Side chains at the interface of a nanobody and a glutamine amidotransferase

The starting design is a nanobody modelled against the C-terminal helix and neighbouring loops of a glutamine amidotransferase from an unclassified Cenarchaeum. All structures and effects on binding described here come from prediction, not from laboratory measurement.

Target sequence: MILSVDNGSRYTDRLLDYLCTLNVNFETQQPPKVDTDKLHVYSSFILSGRRSNNNHTNRINSQIIHFAITHNRPLLGICYGAEMLALTMGGTIRRMQQPVYGDIQVQVTQNNPLCMHDISVFESHSYEISTIPPPLTSVGSSATCHNEIIRYGDTMVFGVQFHPEMSPDGLSLIEQFLVVEQF

Starting nanobody: QVQLVESGGGLVQAGGSLRLSCAASGRTSGIDIMGWFRQAPGKERESVAAIQWENGFTHYADSVKGRFTISRDNSKNTVYLQMNSLKPEDTAVYYCAALVRLSSSTFDLKKYWGQGTQVTVSS

In silico complex, binder last:
């Protein structure tokens, strides 16, 4: 069963509607309701974007990321979720001089299991992932942001700075995550 | 339905090599991933290696990285596992698995298993 963590993204309904359309087995929880002692019941995790800074939300998402890495569980961090992946593993984020909003081209920079070709995706963010330490790597970039897609080692733990739920190429990336997750 | 048939198992001395094969037959057009799992006596079945069918991307367990290589022949719907530098701890029944999309219009996946082939590595 997938745990979809609702961190308060404006785009949560699009994500959940898509997962329902695919008829996958998932549960949705907001951070205050997540029981971090029972994460072992989930096979994989999706971390949404968010609207406001909250220390409790940051702590819960970081604990989920640590659990997924330690127990070799697939994880997809979306926007804020990708930033939390970077921060949790010792990276940094920084405020961009100009926010990104709208459709953008993301180029694949390393062969990876989620994304095999350049994609057009929707972005809405004011921060970027600025540094990532090994074994985090950048596997996709854009003209405005070098760390559009990050991956932890050779695992199925990924972060995407864009909102994949908001475009056809992004939905295909989510579907690919779900295919590999179920094997 | 898909049928998976493994071959190539056997007895080998530590440091040796074996090559496993798995041929898929039946309704194979929907194969998304094929790969290998193994199960030692008294242990849970674990993932060994997998290959994504369309793009050829490969996955390996940490315990076999650098020693095992998964490959495919799309024209024969066959996956191979080249096992080099074998160790006694590689002793297990090796199972082929395929994840198959049952419909082009829905997200409906089914996992198929082979019968297993024994690999025994003597010290």
């Amino acid at each position: 069963m997938i745990l979809s963590v609702d961190n308060g993204s404006r785009y949560t309904d699009r994500l959940l509607d898509y997962l329902c359309t695919l008829n996958v087995n998932f549960e949705t929880q907001q951070p205050p309701k997540v029981d971090t002692d029972k994460l072992h019941v989930y096979s994989s995790f999706i971390l949404s974007g968010r609207r406001s800074n909250n220390n409790h939300t940051n702590r819960i998402n970081s604990q989920i990321i640590h659990f997924a890495i330690t127990h070799n569980r697939p994880l997809l961090g979306i926007c804020y979720g990708a930033e939390m992946l970077a921060l949790t593993m010792g990276g940094t984020i920084r405020r961009m001089q100009q926010p990104v909003y709208g459709d953008i081209q993301v180029q694949v920079t390393q062969n990876n299991p989620l994304c095999m070709h350049d994609i057009s995706v929707f972005e809405s963010h004011s921060y970027e992932i600025s540094t990532i330490p090994p074994p985090l790597t950048s596997v996709g970039s854009s003209a405005t942001c070098h760390n559009e897609i990050i991956r932890y080692g050779d695992t199925m733990v990924f972060g995407v700075q864009f909102h994949p739920e908001m475009s056809p190429d992004g939905l295909s990336l989510i579907e690919q995550f779900l295919v590999v997750e179920q094997f | 339905q898909v049928q998976l048939v493994e071959s190539g198992g056997g007895l080998v001395q530590a440091g040796g090599s074996l090559r496993l094969s798995c041929a898929a037959s039946g309704r194979t057009s929907g194969i998304d991933i094929m790969g290998w799992f193994r199960q030692a006596p008294g242990k849970e079945r674990e993932s060994v290696a997998a290959i994504q069918w369309e793009n050829g991307f490969t996955h390996y367990a940490d315990s076999v990285k650098g020693r095992f290589t998964i490959s495919r022949d799309n024209s024969k719907n066959t996956v191979y596992l080249q096992m080099n530098s074998l160790k006694p701890e590689d002793t297990a029944v090796y199972y082929c698995a395929a994840l198959v999309r049952l419909s082009s219009s829905t997200f409906d996946l089914k996992k198929y298993w082979g019968q297993g082939t024994q690999v025994t590595v003597s010290s």

Numbering runs sequentially along each chain and follows no antibody scheme. The target's terminal Phe183 sits among binder Ile33, Phe37, Ala50, Ala97, Leu99 and Lys111. The binder's CDR3 covers the helix around target Val179, while CDR2 lies along the loop around target Pro113. Salt bridges join binder Arg101 to target Glu175 and binder Lys65 to target Asp154. Each step makes substitutions in the best nanobody so far, called the reference, and is judged against it.

Step 1 changes phenylalanine 107 to arginine and lysine 111 to asparagine, and the variant scores far below the reference. In CDR3, Phe107 rests against target Leu22, Val24, Glu175, Leu178 and Val179, and Lys111 hydrogen bonds to the backbone of target Phe183. The variant cannot be placed reliably. A charge probably suits that largely nonpolar patch poorly, but either substitution could be responsible.

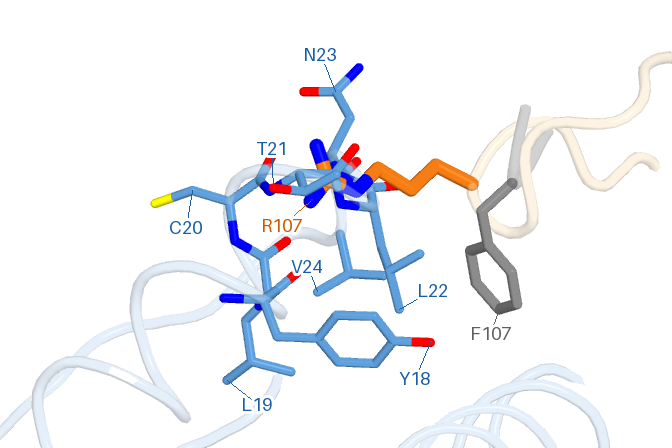
Phenylalanine 107 (gray) to arginine (orange), overlaid on the earlier pose, with target residues including Leu22 and Val24 in blue. Each close-up shows one of several predicted models, with close polar atoms joined by dashes; the text follows the consensus of the predictions, so the two can differ.

Step 2, phenylalanine 107 to tyrosine, is predicted to bind more weakly. The ring keeps most of its neighbours and gains a hydrogen bond to target Gln182, but loses target Leu178. The polar contact apparently does not repay the poorer hydrophobic fit.

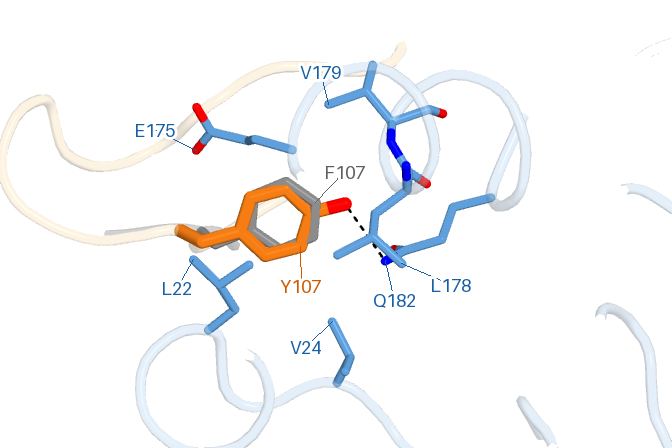
Phenylalanine 107 to tyrosine, with target Leu22, Val24, Leu178 and Gln182.

Step 3, isoleucine 33 to methionine, is predicted to bind more tightly. Both side chains reach from CDR1 to target Val179, Val180 and Phe183, so no new partner explains the gain. Flexible, unbranched methionine may simply fit them better. Met33 is carried forward.

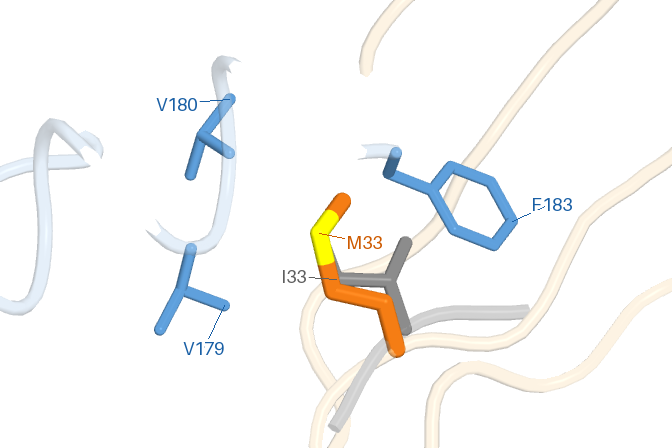
Isoleucine 33 to methionine, with target Val179, Val180 and Phe183.

Step 4 pairs phenylalanine 57 to tryptophan with leucine 99 to tyrosine and is computed to be highly unfavorable. In the reference, Phe57 of CDR2 lies on target Asn111, Asn112 and Pro113, and Leu99 of CDR3 touches target Val179 and Phe183. The larger rings may crowd these sites, though the variant's position is too uncertain to tell.

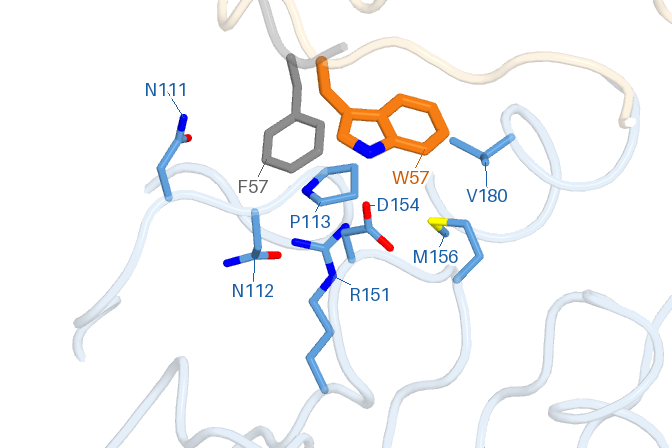
Phenylalanine 57 to tryptophan, with target Asn111, Asn112, Pro113 and Arg151.

Step 5, leucine 109 to isoleucine, is expected to give a much weaker binder. This CDR3 residue still touches target Val179, but binder His59 leaves target Pro113 and binder Phe107 leaves target Val24, while new contacts form at target Gln182 and Phe183. Branching nearer the backbone may shift the whole nanobody, even though the side chain's size is unchanged.

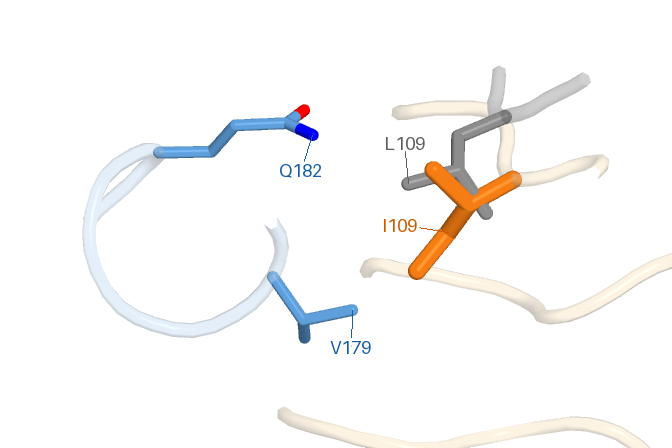
Leucine 109 to isoleucine, with target Val179 and Gln182.

Step 6 combines phenylalanine 57 to methionine with leucine 99 to asparagine and scores far below the reference. No dependable binding arrangement emerges. The pair removes a ring from target Pro113 and puts a polar amide where leucine meets target Val179 and Phe183, and either change could be costly.

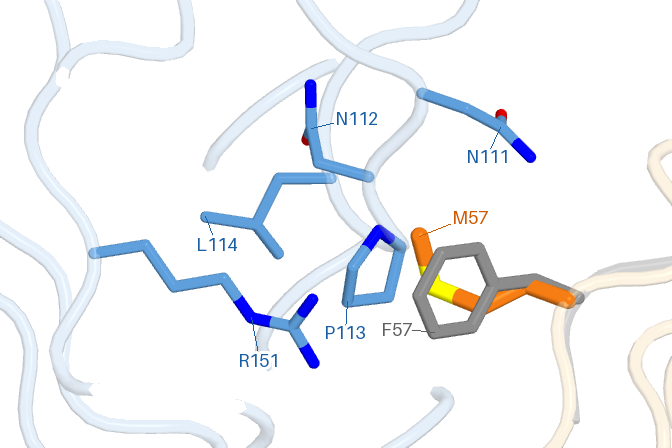
Phenylalanine 57 to methionine, overlaid on the earlier pose, with target Asn111, Asn112 and Pro113.

Step 7, methionine 33 to valine, is computed to be unfavorable. Valine retains target Phe183 but no longer reaches Val179 or Val180. Since isoleucine and methionine both span these residues, position 33 seems to need length as well as hydrophobicity.

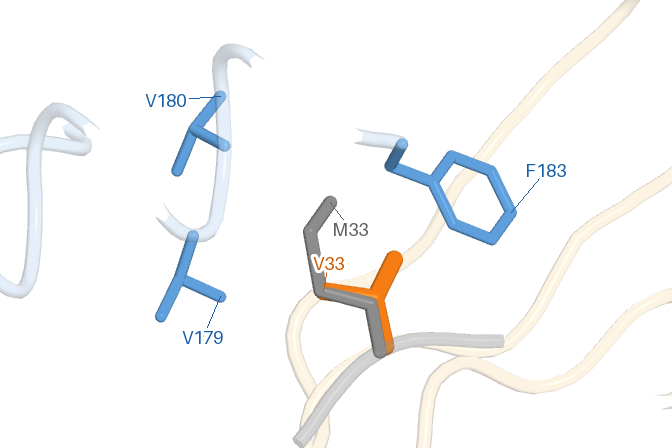
Methionine 33 to valine, with target Val179, Val180 and Phe183.

In step 8, phenylalanine 57 to leucine gives a design predicted to bind more weakly. Leucine still meets target Asn111, Asn112 and Pro113, so the partners alone do not explain the drop. A flat aromatic face probably covers proline better than a branched aliphatic chain does.

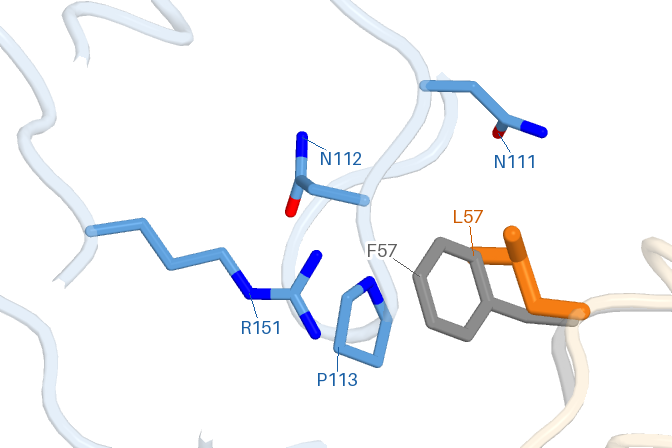
Phenylalanine 57 to leucine, with target Asn111, Asn112, Pro113 and Arg151.

Step 9, leucine 99 to lysine with phenylalanine 107 to histidine, is expected to yield a far weaker binder. Both original residues put nonpolar surface against target Val179, and the variant has no trustworthy placement. Added charge and polarity over the helix are a plausible cause, though the two effects cannot be separated.

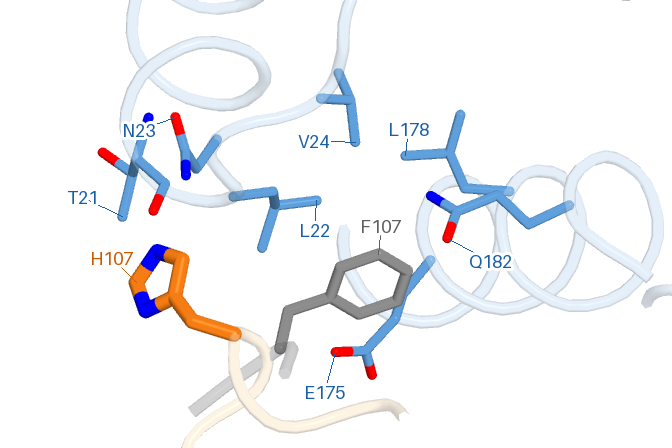
Phenylalanine 107 to histidine, overlaid on the earlier pose, with target Leu22, Val24, Glu175 and Leu178.

Step 10 changes phenylalanine 57 to tyrosine and histidine 59 to tryptophan, and it scores far below the reference. Binder Tyr57 gains a hydrogen bond to target Arg151 but loses Asn111. Nearby in CDR2, Trp59 keeps target Pro113 and trades Met156 for Val180. The added bulk may unsettle the loop, but this pair alone cannot show which substitution matters.

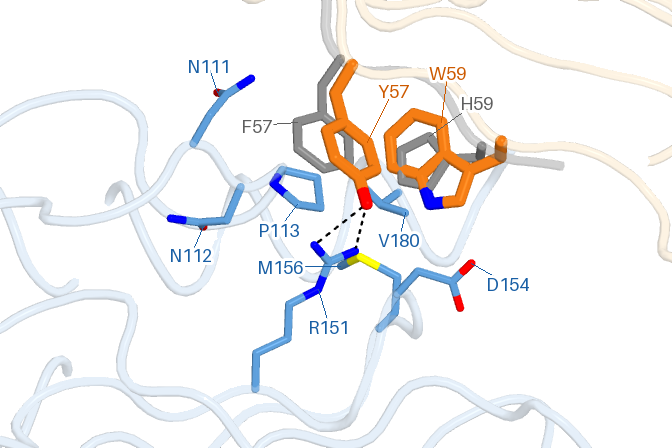
Phenylalanine 57 to tyrosine and histidine 59 to tryptophan, with target Pro113, Arg151, Met156 and Val180.

Step 11, aspartate 32 to leucine, scores above the reference. This CDR1 position touches target Val179 before and after. Valine's side chain offers a carboxylate nothing in exchange for lost water, so leucine is probably the better-matched neighbour. Leu32 joins Met33 in the reference.

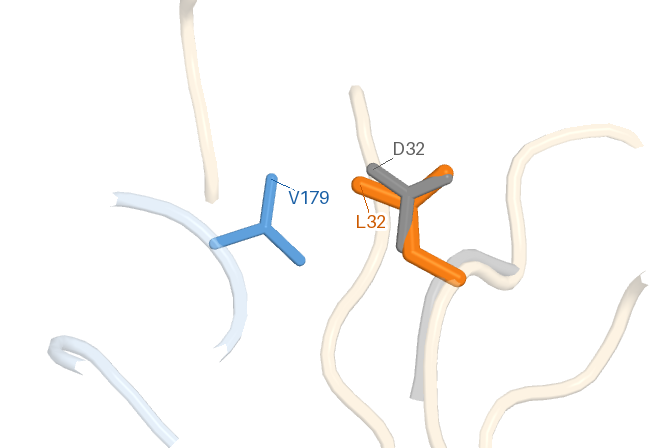
Aspartate 32 to leucine, with target Val179.

Step 12, glycine 35 to lysine, is predicted to bind much more weakly. Glycine in CDR1 only grazes target Phe183, whereas lysine lies against it and hydrogen bonds to its backbone. However, binder Phe37 loses that same residue, and binder Met33 loses target Val179 and Val180. The long side chain seems to take up room that the existing hydrophobic fit requires.

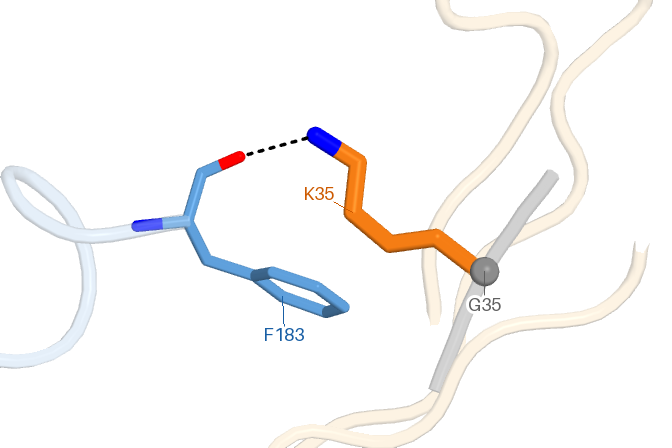
Glycine 35 to lysine, with target Phe183.

Step 13, asparagine 55 to aspartate with threonine 58 to proline, is computed to be favorable. In CDR2, position 55 stays against target Met116, and position 58 has no lasting target contact in either form. Binder Gln52 gains a hydrogen bond to target Gln176, which suggests a subtly reshaped loop. Neither substitution can be credited alone, and both are carried forward.

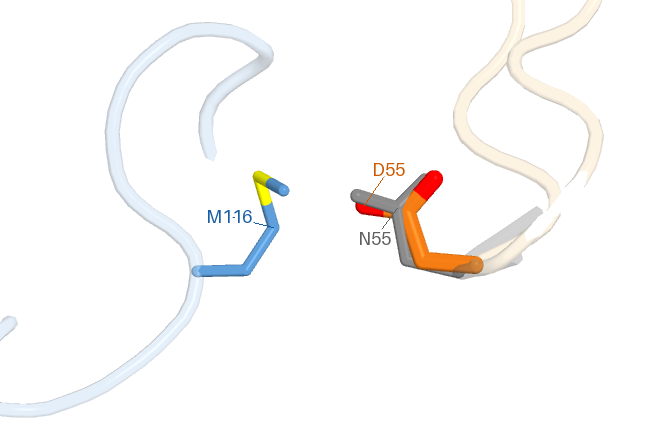
Asparagine 55 to aspartate, with target Met116.

Step 14 takes glutamine 52 to arginine and phenylalanine 57 to arginine, and a much weaker binder is expected. Position 52 gives up its hydrogen bonds to target Gln176 and the Pro113 backbone. Both arginines leave that proline and touch target Met116, which binder Asp55 loses. A new bond from binder Arg57 to the backbone of target Asn112 appears to be poor compensation.

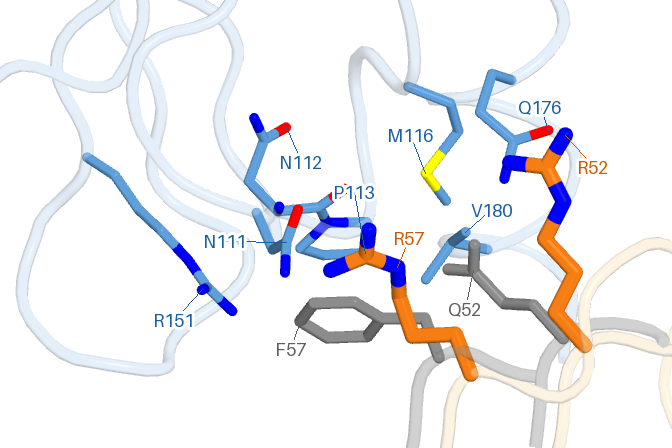
Glutamine 52 to arginine and phenylalanine 57 to arginine, with target Asn112, Pro113, Met116 and Gln176.

Step 15, histidine 59 to tyrosine with leucine 109 to aspartate, scores far below the reference. Binder Tyr59 keeps target Pro113 and adds Val180, while binder Asp109 leaves target Val179 and only brushes Gln182. Lost hydrophobic cover on the helix may contribute, as may the larger ring at position 59.

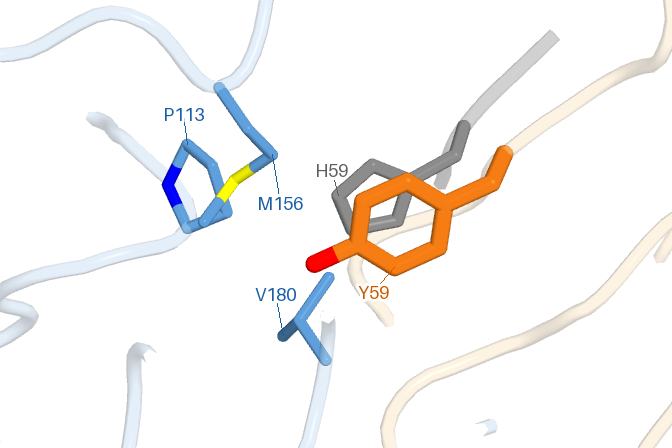
Histidine 59 to tyrosine, with target Pro113, Met156 and Val180.

Step 16, alanine 97 to tyrosine, is computed to be strongly unfavorable. This CDR3 position still touches target Phe183, but binder Met33 loses target Val180, binder Leu109 loses target Val179, and binder Gln52 loses its bond to target Gln176. As at position 35, enlarging a small residue beside the target's terminal ring seems to pry other contacts apart.

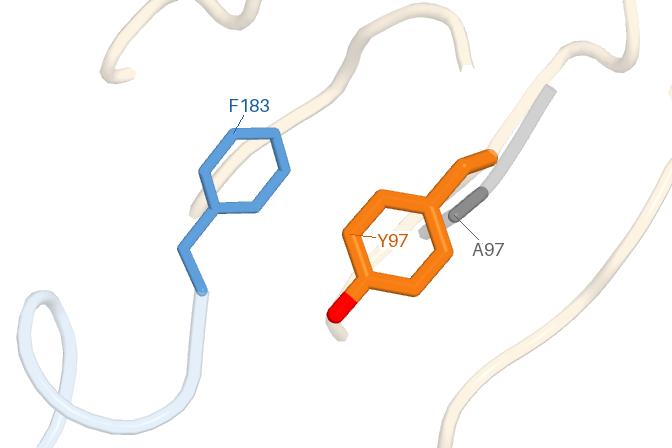
Alanine 97 to tyrosine, with target Phe183.

Step 17, phenylalanine 57 to tyrosine alone, scores about level with the reference. The ring keeps target Asn111, Asn112 and Pro113 and adds a hydrogen bond to target Arg151 without evident benefit, so Phe57 stays. This tolerance suggests that the drop in step 10 comes from binder Trp59 or the combination, although the reference differs between the two steps.

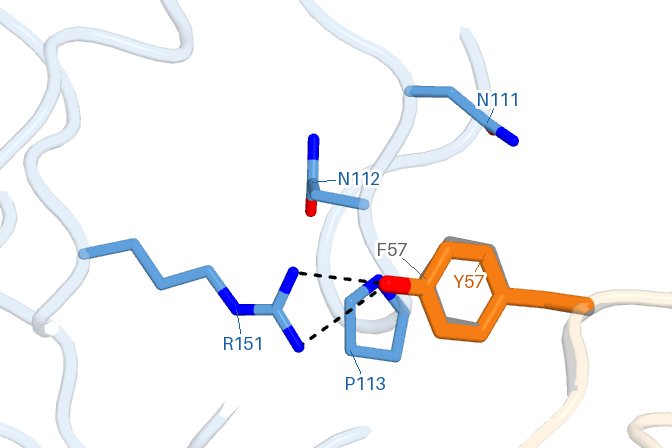
Phenylalanine 57 to tyrosine, with target Asn111, Asn112, Pro113 and Arg151.

Step 18, glutamine 52 to isoleucine with phenylalanine 107 to isoleucine, is predicted to bind far more weakly. Binder Ile52 touches target Pro113 and Met116 but cannot make glutamine's side-chain hydrogen bonds. Binder Ile107 retains only target Leu22 from the broad patch that phenylalanine covers. Both losses plausibly contribute.

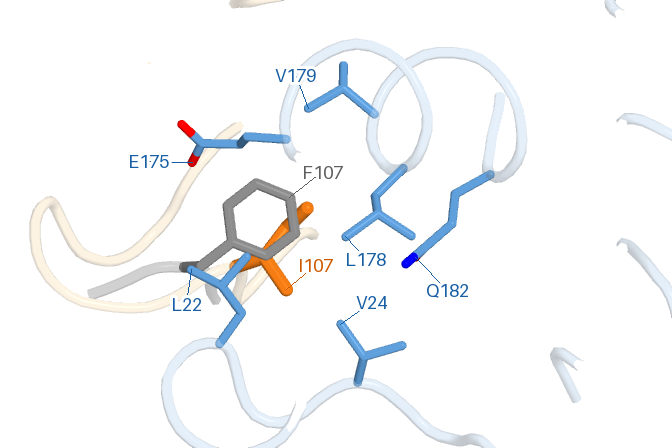
Phenylalanine 107 to isoleucine, with target Leu22, Val24, Glu175, Leu178 and Val179.

The best design is the one from step 13, which carries aspartate 32 to leucine, isoleucine 33 to methionine, asparagine 55 to aspartate and threonine 58 to proline. It is expected to be a much stronger binder than the start, and its interface is predicted with confidence.

Final nanobody: QVQLVESGGGLVQAGGSLRLSCAASGRTSGILMMGWFRQAPGKERESVAAIQWEDGFPHYADSVKGRFTISRDNSKNTVYLQMNSLKPEDTAVYYCAALVRLSSSTFDLKKYWGQGTQVTVSS

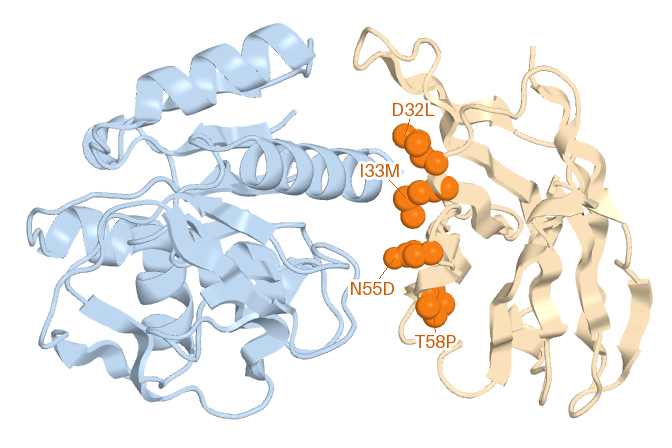
The final complex, with the target pale blue, the binder pale orange and the side chains that differ from the start as orange spheres.

Against this target, the predictions favor closely fitted nonpolar side chains around the terminal helix. On the binder, that means leucine at 32, the reach of methionine at 33, leucine over isoleucine at 109, and phenylalanine at 107 for the patch around target Leu22 and Leu178. Leucine at 99 also appears useful, though it is only varied in pairs. Binder positions 35 and 97 do best small, apparently leaving room for target Phe183.

At the target's Pro113 loop, the predictions favor phenylalanine or tyrosine at binder position 57. Paired substitutions also support a hydrogen-bonding glutamine at 52, histidine over larger rings at 59, and Asp55 together with Pro58. The models disfavor added charge on the hydrophobic patches, extra bulk beside target Phe183, and new hydrogen bonds that come at the expense of nonpolar packing.